Q: The target is an AN1-type domain-containing protein from Chloroflexota, possibly just one domain of it: MAGDRCALGGRLRRCKRPPRDTCQYCARPICEEHAYVLEGYDAVCVRPPCTAKHDDLPVHHEYVRGVRLRNRDGLCGFDGCEYSPSFDCSKCGGRFCLRHLSDELYPSVGSRGDAEMAIVCAHCWKRRTIWSKP

The starting minibinder is: QEDEEEIEFLIERLQRLLARLEKGHNEKMIRIFESYLDVLSSLVPRIGNERYNLEVARFIQQVRMILKRFKRRQ

Structure prediction before any mutation:
Amino acid sequence: MAGDRCALGGRLRRCKRPPRDTCQYCARPICEEHAYVLEGYDAVCVRPPCTAKHDDLPVHHEYVRGVRLRNRDGLCGFDGCEYSPSFDCSKCGGRFCLRHLSDELYPSVGSRGDAEMAIVCAHCWKRRTIWSKP
Amino acid sequence: QEDEEEIEFLIERLQRLLARLEKGHNEKMIRIFESYLDVLSSLVPRIGNERYNLEVARFIQQVRMILKRFKRRQ
């Protein structure tokens, strides 16, 4: 386990408890009191960026499953669209028609702050606000 | 028809991306640009209107020449 104590809490009320695990998203050592999830193989701290990432994964997995089913039928991955796909979303790998893709400046994670052009579906574009935070 | 609509969307996308390239470019932007052009080029033979096809082909040629200039600047 990293560190001598839980890395959560503010400057005035830093946690003093020994850690039970490290957050799988931010790598901070966490105690039971500062864990959002601490069960089985999952360890997630209470920090909003980390809880948002944890909660986003099952939503995203279900979305990708639906897109792949539609792609297997030769359809754009967007629910209800009857057009043939033209391109891959560079984030989820699903195939969409151009009506349901955009070329966006997609942010990178962390302190660099650099953005690079990517062809993305609206779902993956929306998710950037979750996954671009440290 | 679906192909003509796709061509119009591609032209619009290429025009917007060209404006971004003129302000600042990198290898990923150029690759996206090239992928749009490749799909656009593949759609032109499927259109039954020769005048339209020549117009689109001329646009493609103009844009490829501009892209060539950006690639040389690297």

A: Every structure and outcome here is a prediction, and none rests on a binding measurement.

Q: What does V39K, in the binder's second helix, do to the starting design?

A: It makes a better predicted binder. The starting design has no reliable docked position, so there are no valine contacts to compare, but the variant settles with K39 against the target's F87. Lysine reaches farther than valine, and its hydrocarbon stem can plausibly lie along the ring while its charged tip stays in water. This design becomes the current lead.

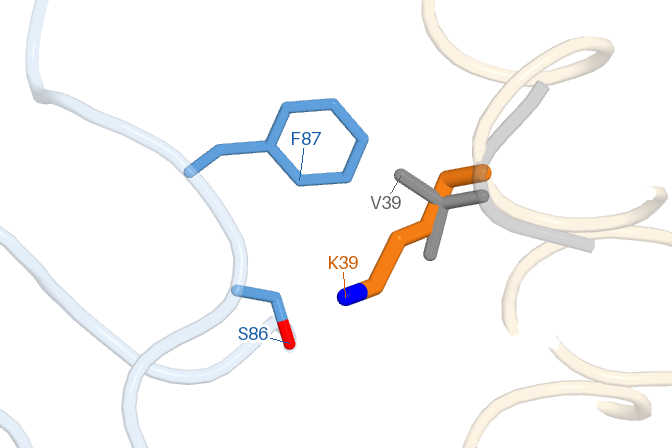
V39K beside the target's S86 and F87, with the old side chain gray, the new one orange and target residues blue. Throughout, dashed lines are the polar contacts of just the one model drawn; the description keeps to bonds found in a majority of the models.

Q: How does I32F, in the same helix, compare with the current lead?

A: It is a poorer predicted binder. I32 rests on the target's M117, A118 and I119, a hydrophobic stretch of strand, whereas the variant cannot be placed with confidence. Phenylalanine is hydrophobic too, so the likely problem is shape: a broad, rigid ring may not fit where a compact branched side chain does.

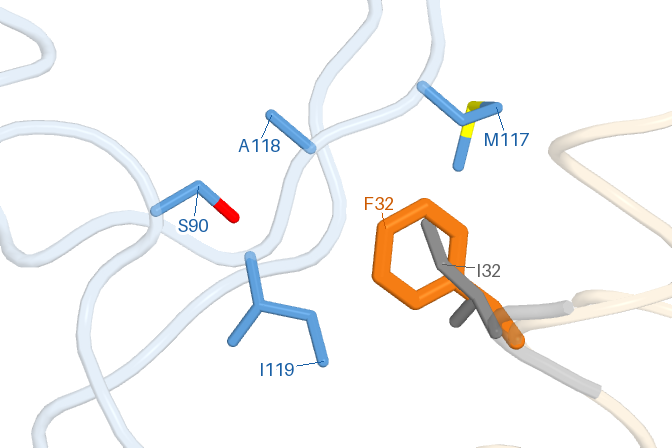
I32F with the target's S90, M117, A118 and I119.

Q: And Y36M, one turn along?

A: The result is a far poorer predicted binder. Y36 lies against the target's F87 and I119 and hydrogen-bonds to its D103. With methionine, no dependable pose remains. Methionine offers neither a flat ring for the hydrophobic residues nor a hydroxyl for the aspartate, and either loss could matter. Tyrosine stays.

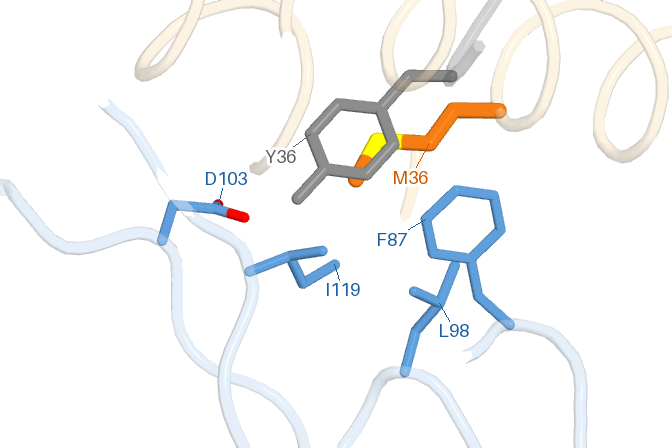
Y36M among the target's F87, L98, D103 and I119.

Q: What happens with E5K/F9Y/L10K in the first helix?

A: This also gives a much poorer predicted binder. In the current lead, E5 hydrogen-bonds to the target's Y83 and forms a salt bridge with its R99. F9 leans on that same arginine, and L10 on the target's F87 and L98. The variant has no convincing placement. E5K puts a positive charge where one could be repelled, and L10K brings another to a hydrophobic patch. Both are plausible causes, but neither can be separated from the other or from F9Y.

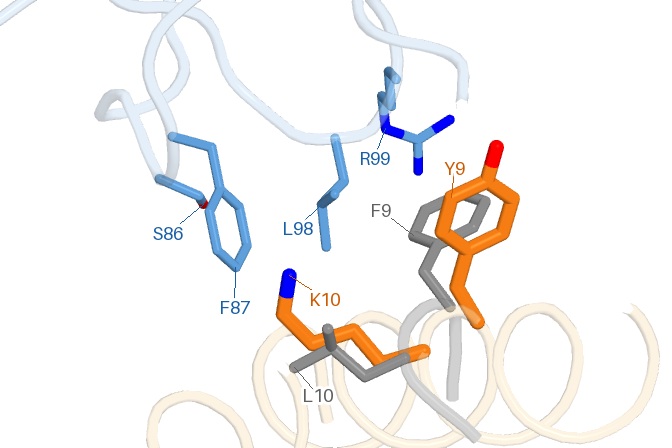
F9Y and L10K near the target's S86, F87, L98 and R99, with the variant overlaid on the earlier design's pose.

Q: What about E2Q, at the start of that helix?

A: It yields a far better predicted binder. E2 simply rests on the target's Y83, while Q2 keeps that contact and adds a hydrogen bond to the backbone of the target's S84. Elsewhere, the binder's E5 now packs against the target's Y83, E6 hydrogen-bonds to the backbone of the target's L98, and Y36 packs against the target's D103.

Glutamine is about the size of glutamate, but it is neutral and can donate hydrogen bonds as well as accept them. That may help seat this end of the helix. The current lead now carries E2Q/V39K.

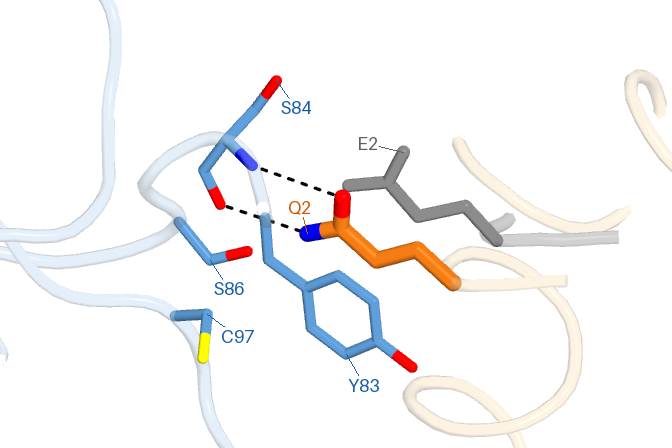
E2Q beside the target's Y83, S84, S86 and C97.

Q: How does N26T fare, in the loop between the first two helices?

A: It is neither a better nor a poorer predicted binder. Neither side chain keeps in touch with the target, and the loop seems to accept either small polar residue. The current lead stands.

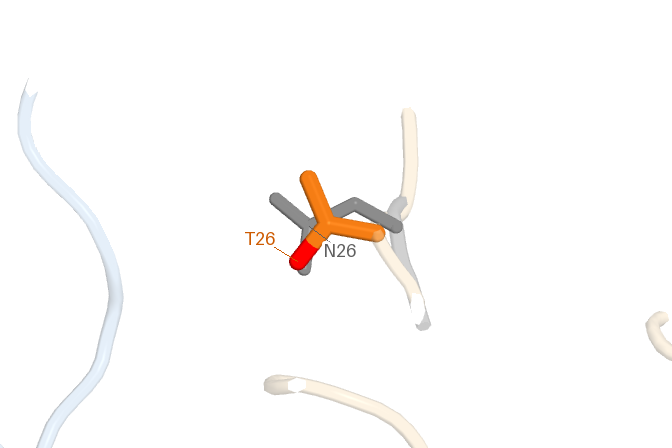
N26T, with no target residue near enough to show.

Q: What comes of E5D/F9W/R13L?

A: The design becomes a far poorer predicted binder. Beforehand, the binder's E5 engages the target's Y83 and R99, F9 lies on the target's L98 and R99, and R13 hydrogen-bonds to the backbone at the target's L98 and L101. Afterward, the docking is uncertain. Aspartate keeps the charge but shortens the reach, tryptophan adds bulk, and leucine has no side-chain donors to replace arginine's. Any of these could contribute.

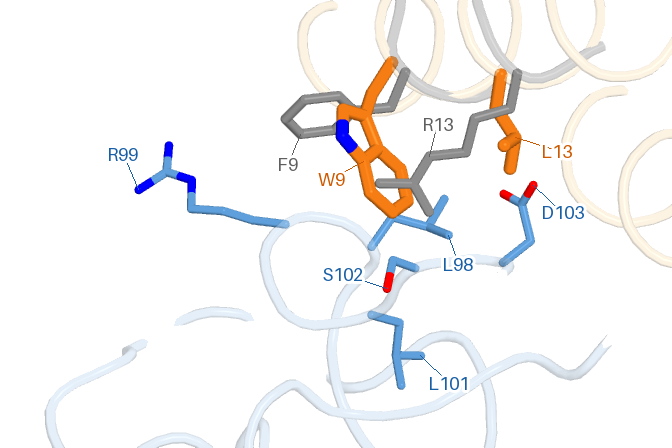
R13L and F9W near the target's L98, R99, L101, S102 and D103, with the variant superimposed on the earlier design's pose.

Q: And R13K/L17V/Y36E, spread over two helices?

A: Again, a far poorer predicted binder. The current lead has R13's backbone hydrogen bonds, a glancing contact from L17 to the target's D103 and M117, and Y36 fitted against the target's F87, D103 and I119. The variant finds no trustworthy pose. Y36E is a natural suspect, since it removes the ring, as Y36M does, and brings a negative charge toward the target's D103. Lysine may also bridge backbone oxygens less well than arginine, but no mutation is isolated here.

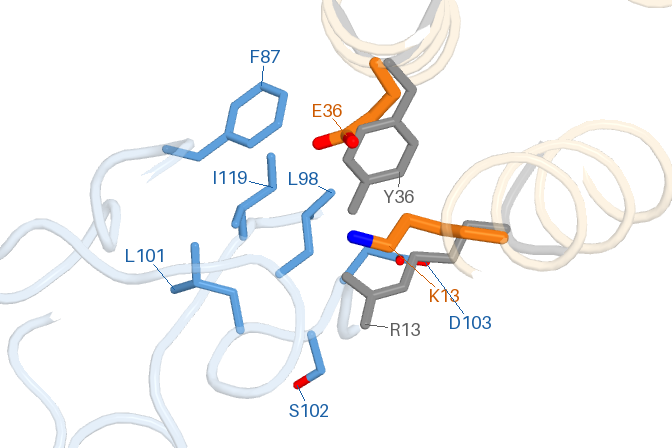
Y36E and R13K near the target's F87, L98, L101, D103 and I119, with the variant placed on the earlier design's pose.

Q: What does Q61V do in the third helix?

A: Predicted binding is essentially unchanged. Position 61 makes no lasting target contact as either glutamine or valine, so the mutation is not kept.

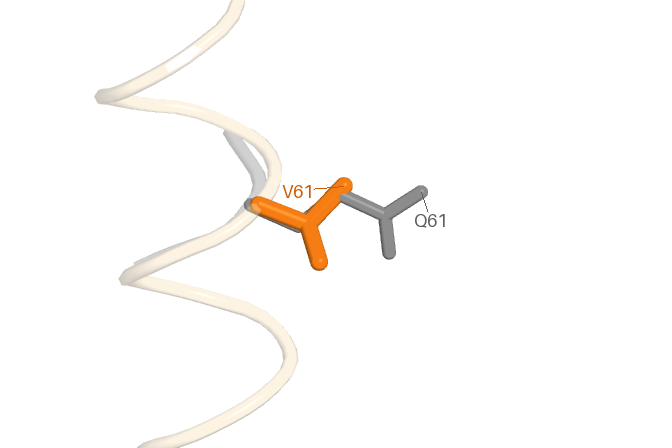
Q61V, with no target residue in close range.

Q: How does F9I/F33A/S35A turn out?

A: It is a better predicted binder. I9 sits on the target's L98 and R99, as F9 does. Position 33 is out of contact before and after. S35 grazes the target's F87 and I119, and A35 only the former. Meanwhile, the binder's E5 gains packing against the target's R99, and R13 gains a salt bridge with the target's D103.

The smaller isoleucine may let its neighbors settle closer, and alanine generally favors helices, but the credit belongs to the set. All three mutations join the current lead.

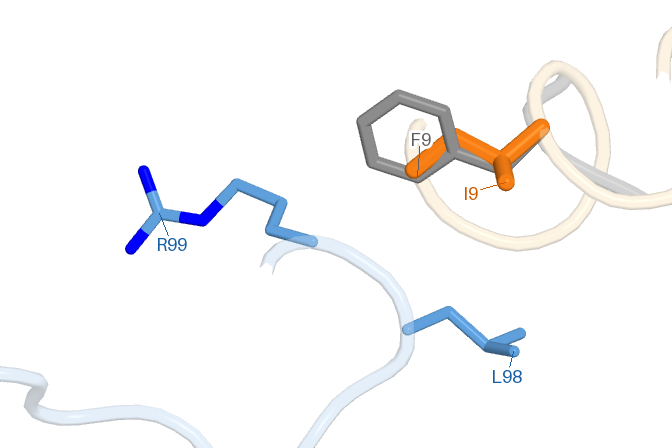
F9I against the target's L98 and R99.

Q: What about R46I, at the far end of the second helix?

A: It comes out about level as a predicted binder. Neither arginine nor isoleucine holds a contact with the target there. The binder's K28 picks up packing against the target's E116, without evident benefit, and the current lead is retained.

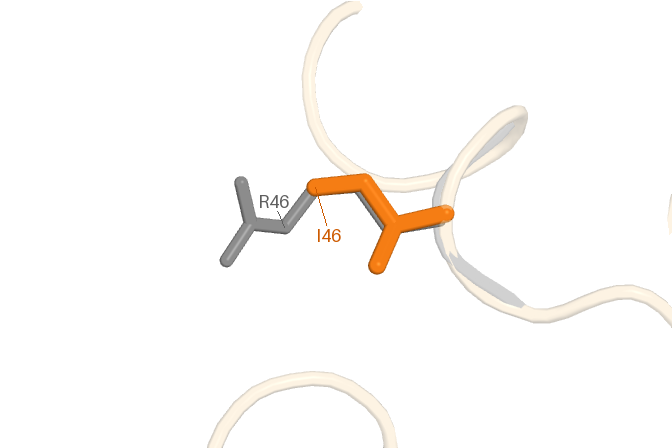
R46I, with no target residue close enough to appear.

Q: And G24K, in the loop after the first helix?

A: Predicted binding hardly moves. Neither residue engages the target steadily, and the loop appears to tolerate a long, charged side chain in place of flexible glycine. G24 stays.

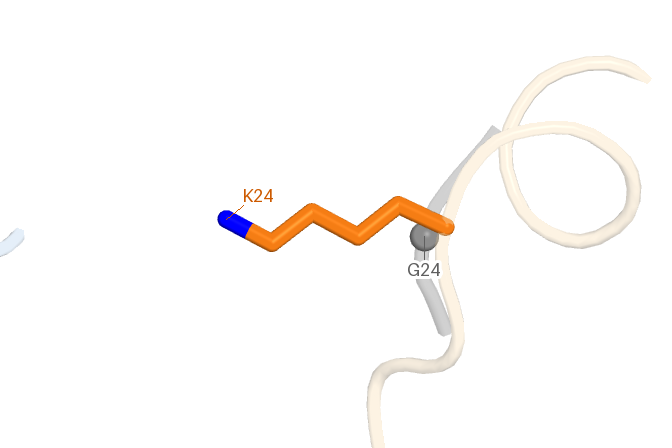
G24K, without any target residue nearby.

Q: What is the effect of E27Q/P45R/I66E?

A: The variant is a comparable predicted binder. Positions 27 and 45 in the second helix and 66 in the third lack stable target contacts both before and after, which probably explains why such sizable changes in chemistry matter so little. None is carried forward.

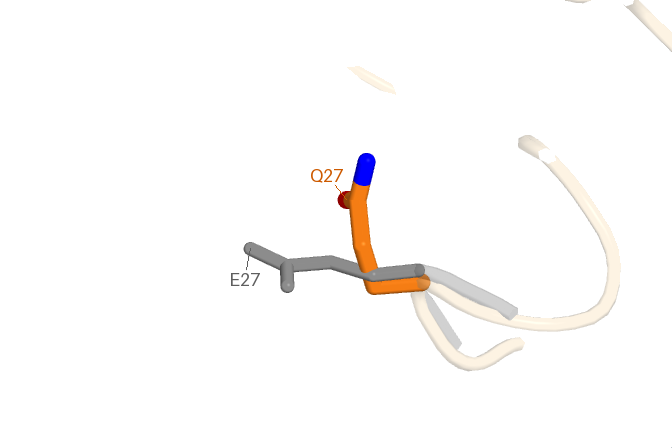
E27Q, with no target residue near enough to draw.

Q: How does E6I, in the first helix, fare?

A: It is a far poorer predicted binder. E6 hydrogen-bonds to the target's S86 and to the backbone of its L98, and packs against that leucine too. I6 only brushes it. The binder's Q2 also loses its hydrogen bond to the target's S84, and E5 lets go of the target's Y83. New packing farther along, from the binder's L17 to the target's M117 and from K28 to the target's E116, does not compensate. A branched hydrophobic side chain facing polar groups seems to unseat the start of the helix.

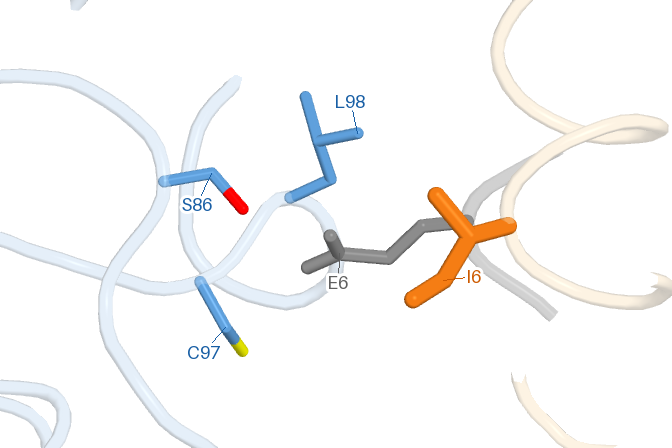
E6I beside the target's S86, C97 and L98.

Q: What happens with E6L/R20V/A35F?

A: This too is a much poorer predicted binder. In the current lead, E6 has its hydrogen bonds, R20 lies on the target's M117 and A35 just reaches the target's F87. The variant cannot be docked with any certainty. Leucine may share isoleucine's problem at position 6, although the shorter valine and the bulkier phenylalanine could each do harm as well.

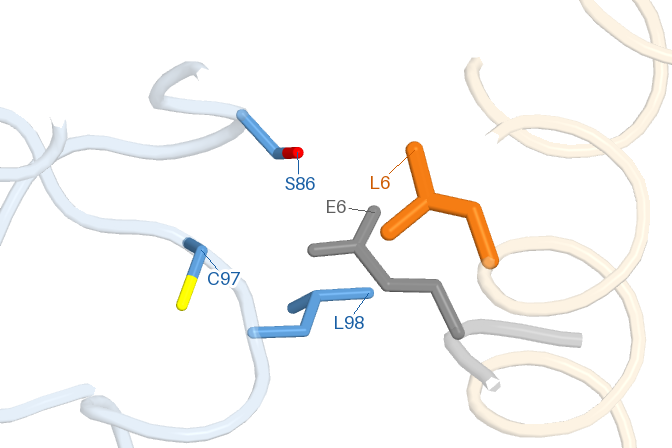
E6L near the target's S86, C97 and L98.

Q: And E6N/L43T/M65A?

A: As a predicted binder, it roughly matches the current lead. N6 still packs on the target's L98 but makes neither of glutamate's hydrogen bonds, and the binder's I9 loses touch with the target's R99. Positions 43 and 65 have no sustained target contact either way.

So those hydrogen bonds and the negative charge appear dispensable, at least in this combination. A preference for a polar side chain at position 6 fits all the variants better. The current lead is unchanged.

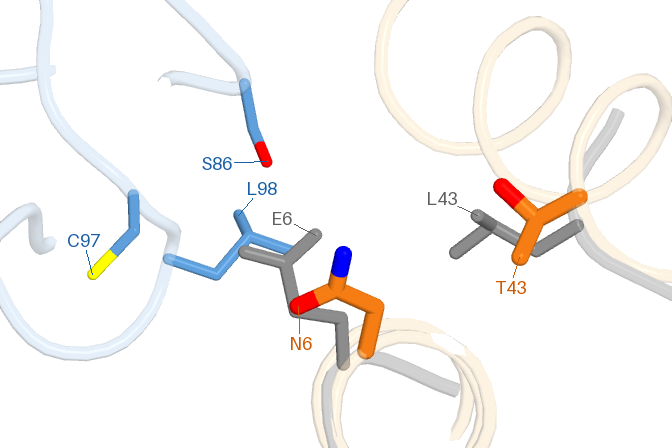
E6N, from the E6N/L43T/M65A variant, near the target's S86, C97 and L98.

Q: What does E8P do, within the first helix?

A: It leaves predicted binding about the same. Position 8 has no steady target contact with either residue, yet the binder's I9 loses its packing on the target's L98 and R99, and R13 loses its salt bridge with the target's D103. Proline tends to distort helices, which could account for those losses, but the contacts do not explain why the outcome holds. E8 stays.

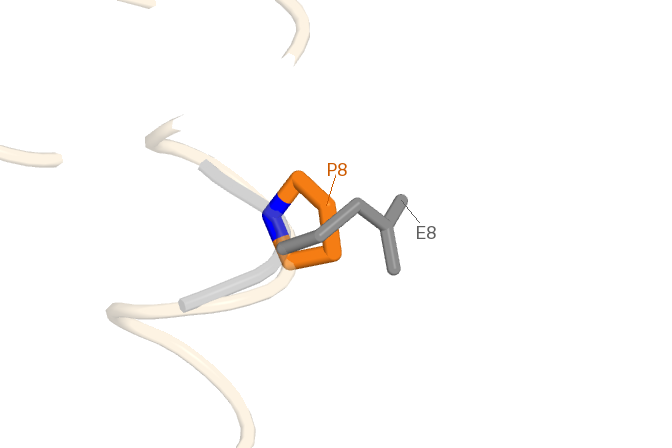
E8P, with no target residue close enough to show.

Q: Which design is best overall?

A: The one carrying E2Q/F9I/F33A/S35A/V39K. It is a far better predicted binder than the start, and its modelled interface is confident. Its sequence is: QQDEEEIEILIERLQRLLARLEKGHNEKMIRIAEAYLDKLSSLVPRIGNERYNLEVARFIQQVRMILKRFKRRQ

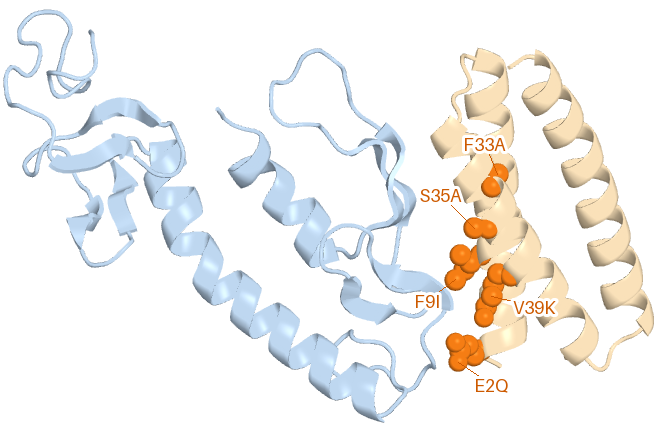
The whole final complex, with the target pale blue, the binder pale orange and side chains that differ from the start as orange spheres.

Q: What does this target want from a binder?

A: The predictions favor two helices that combine close packing with well-placed polar groups. On the first, they favor a neutral amide at position 2 for the target's Y83 and S84 backbone, and a polar residue at 6, glutamate or possibly asparagine, by the target's S86 and L98. The best design also uses glutamate at 5 for the target's Y83 and R99, aliphatic residues at 9 and 10 over the target's L98, and arginine at 13 for the target's D103 and nearby backbone. Those four positions are only changed in combinations, so their individual needs are less certain.

On the second helix, the predictions favor isoleucine at 32 against the target's M117, A118 and I119, tyrosine at 36 spanning the target's F87, D103 and I119, and lysine at 39 along the target's S86 and F87. The binder's R20, K28 and M29 add packing around the target's M117.

The predictions disfavor a hydrophobic residue at 6, phenylalanine at 32 and replacing the tyrosine at 36. More tentatively, they disfavor positive charge at 5 or 10 and giving up the arginine at 13. The mutations tried in the binder's first loop and third helix make little predicted difference.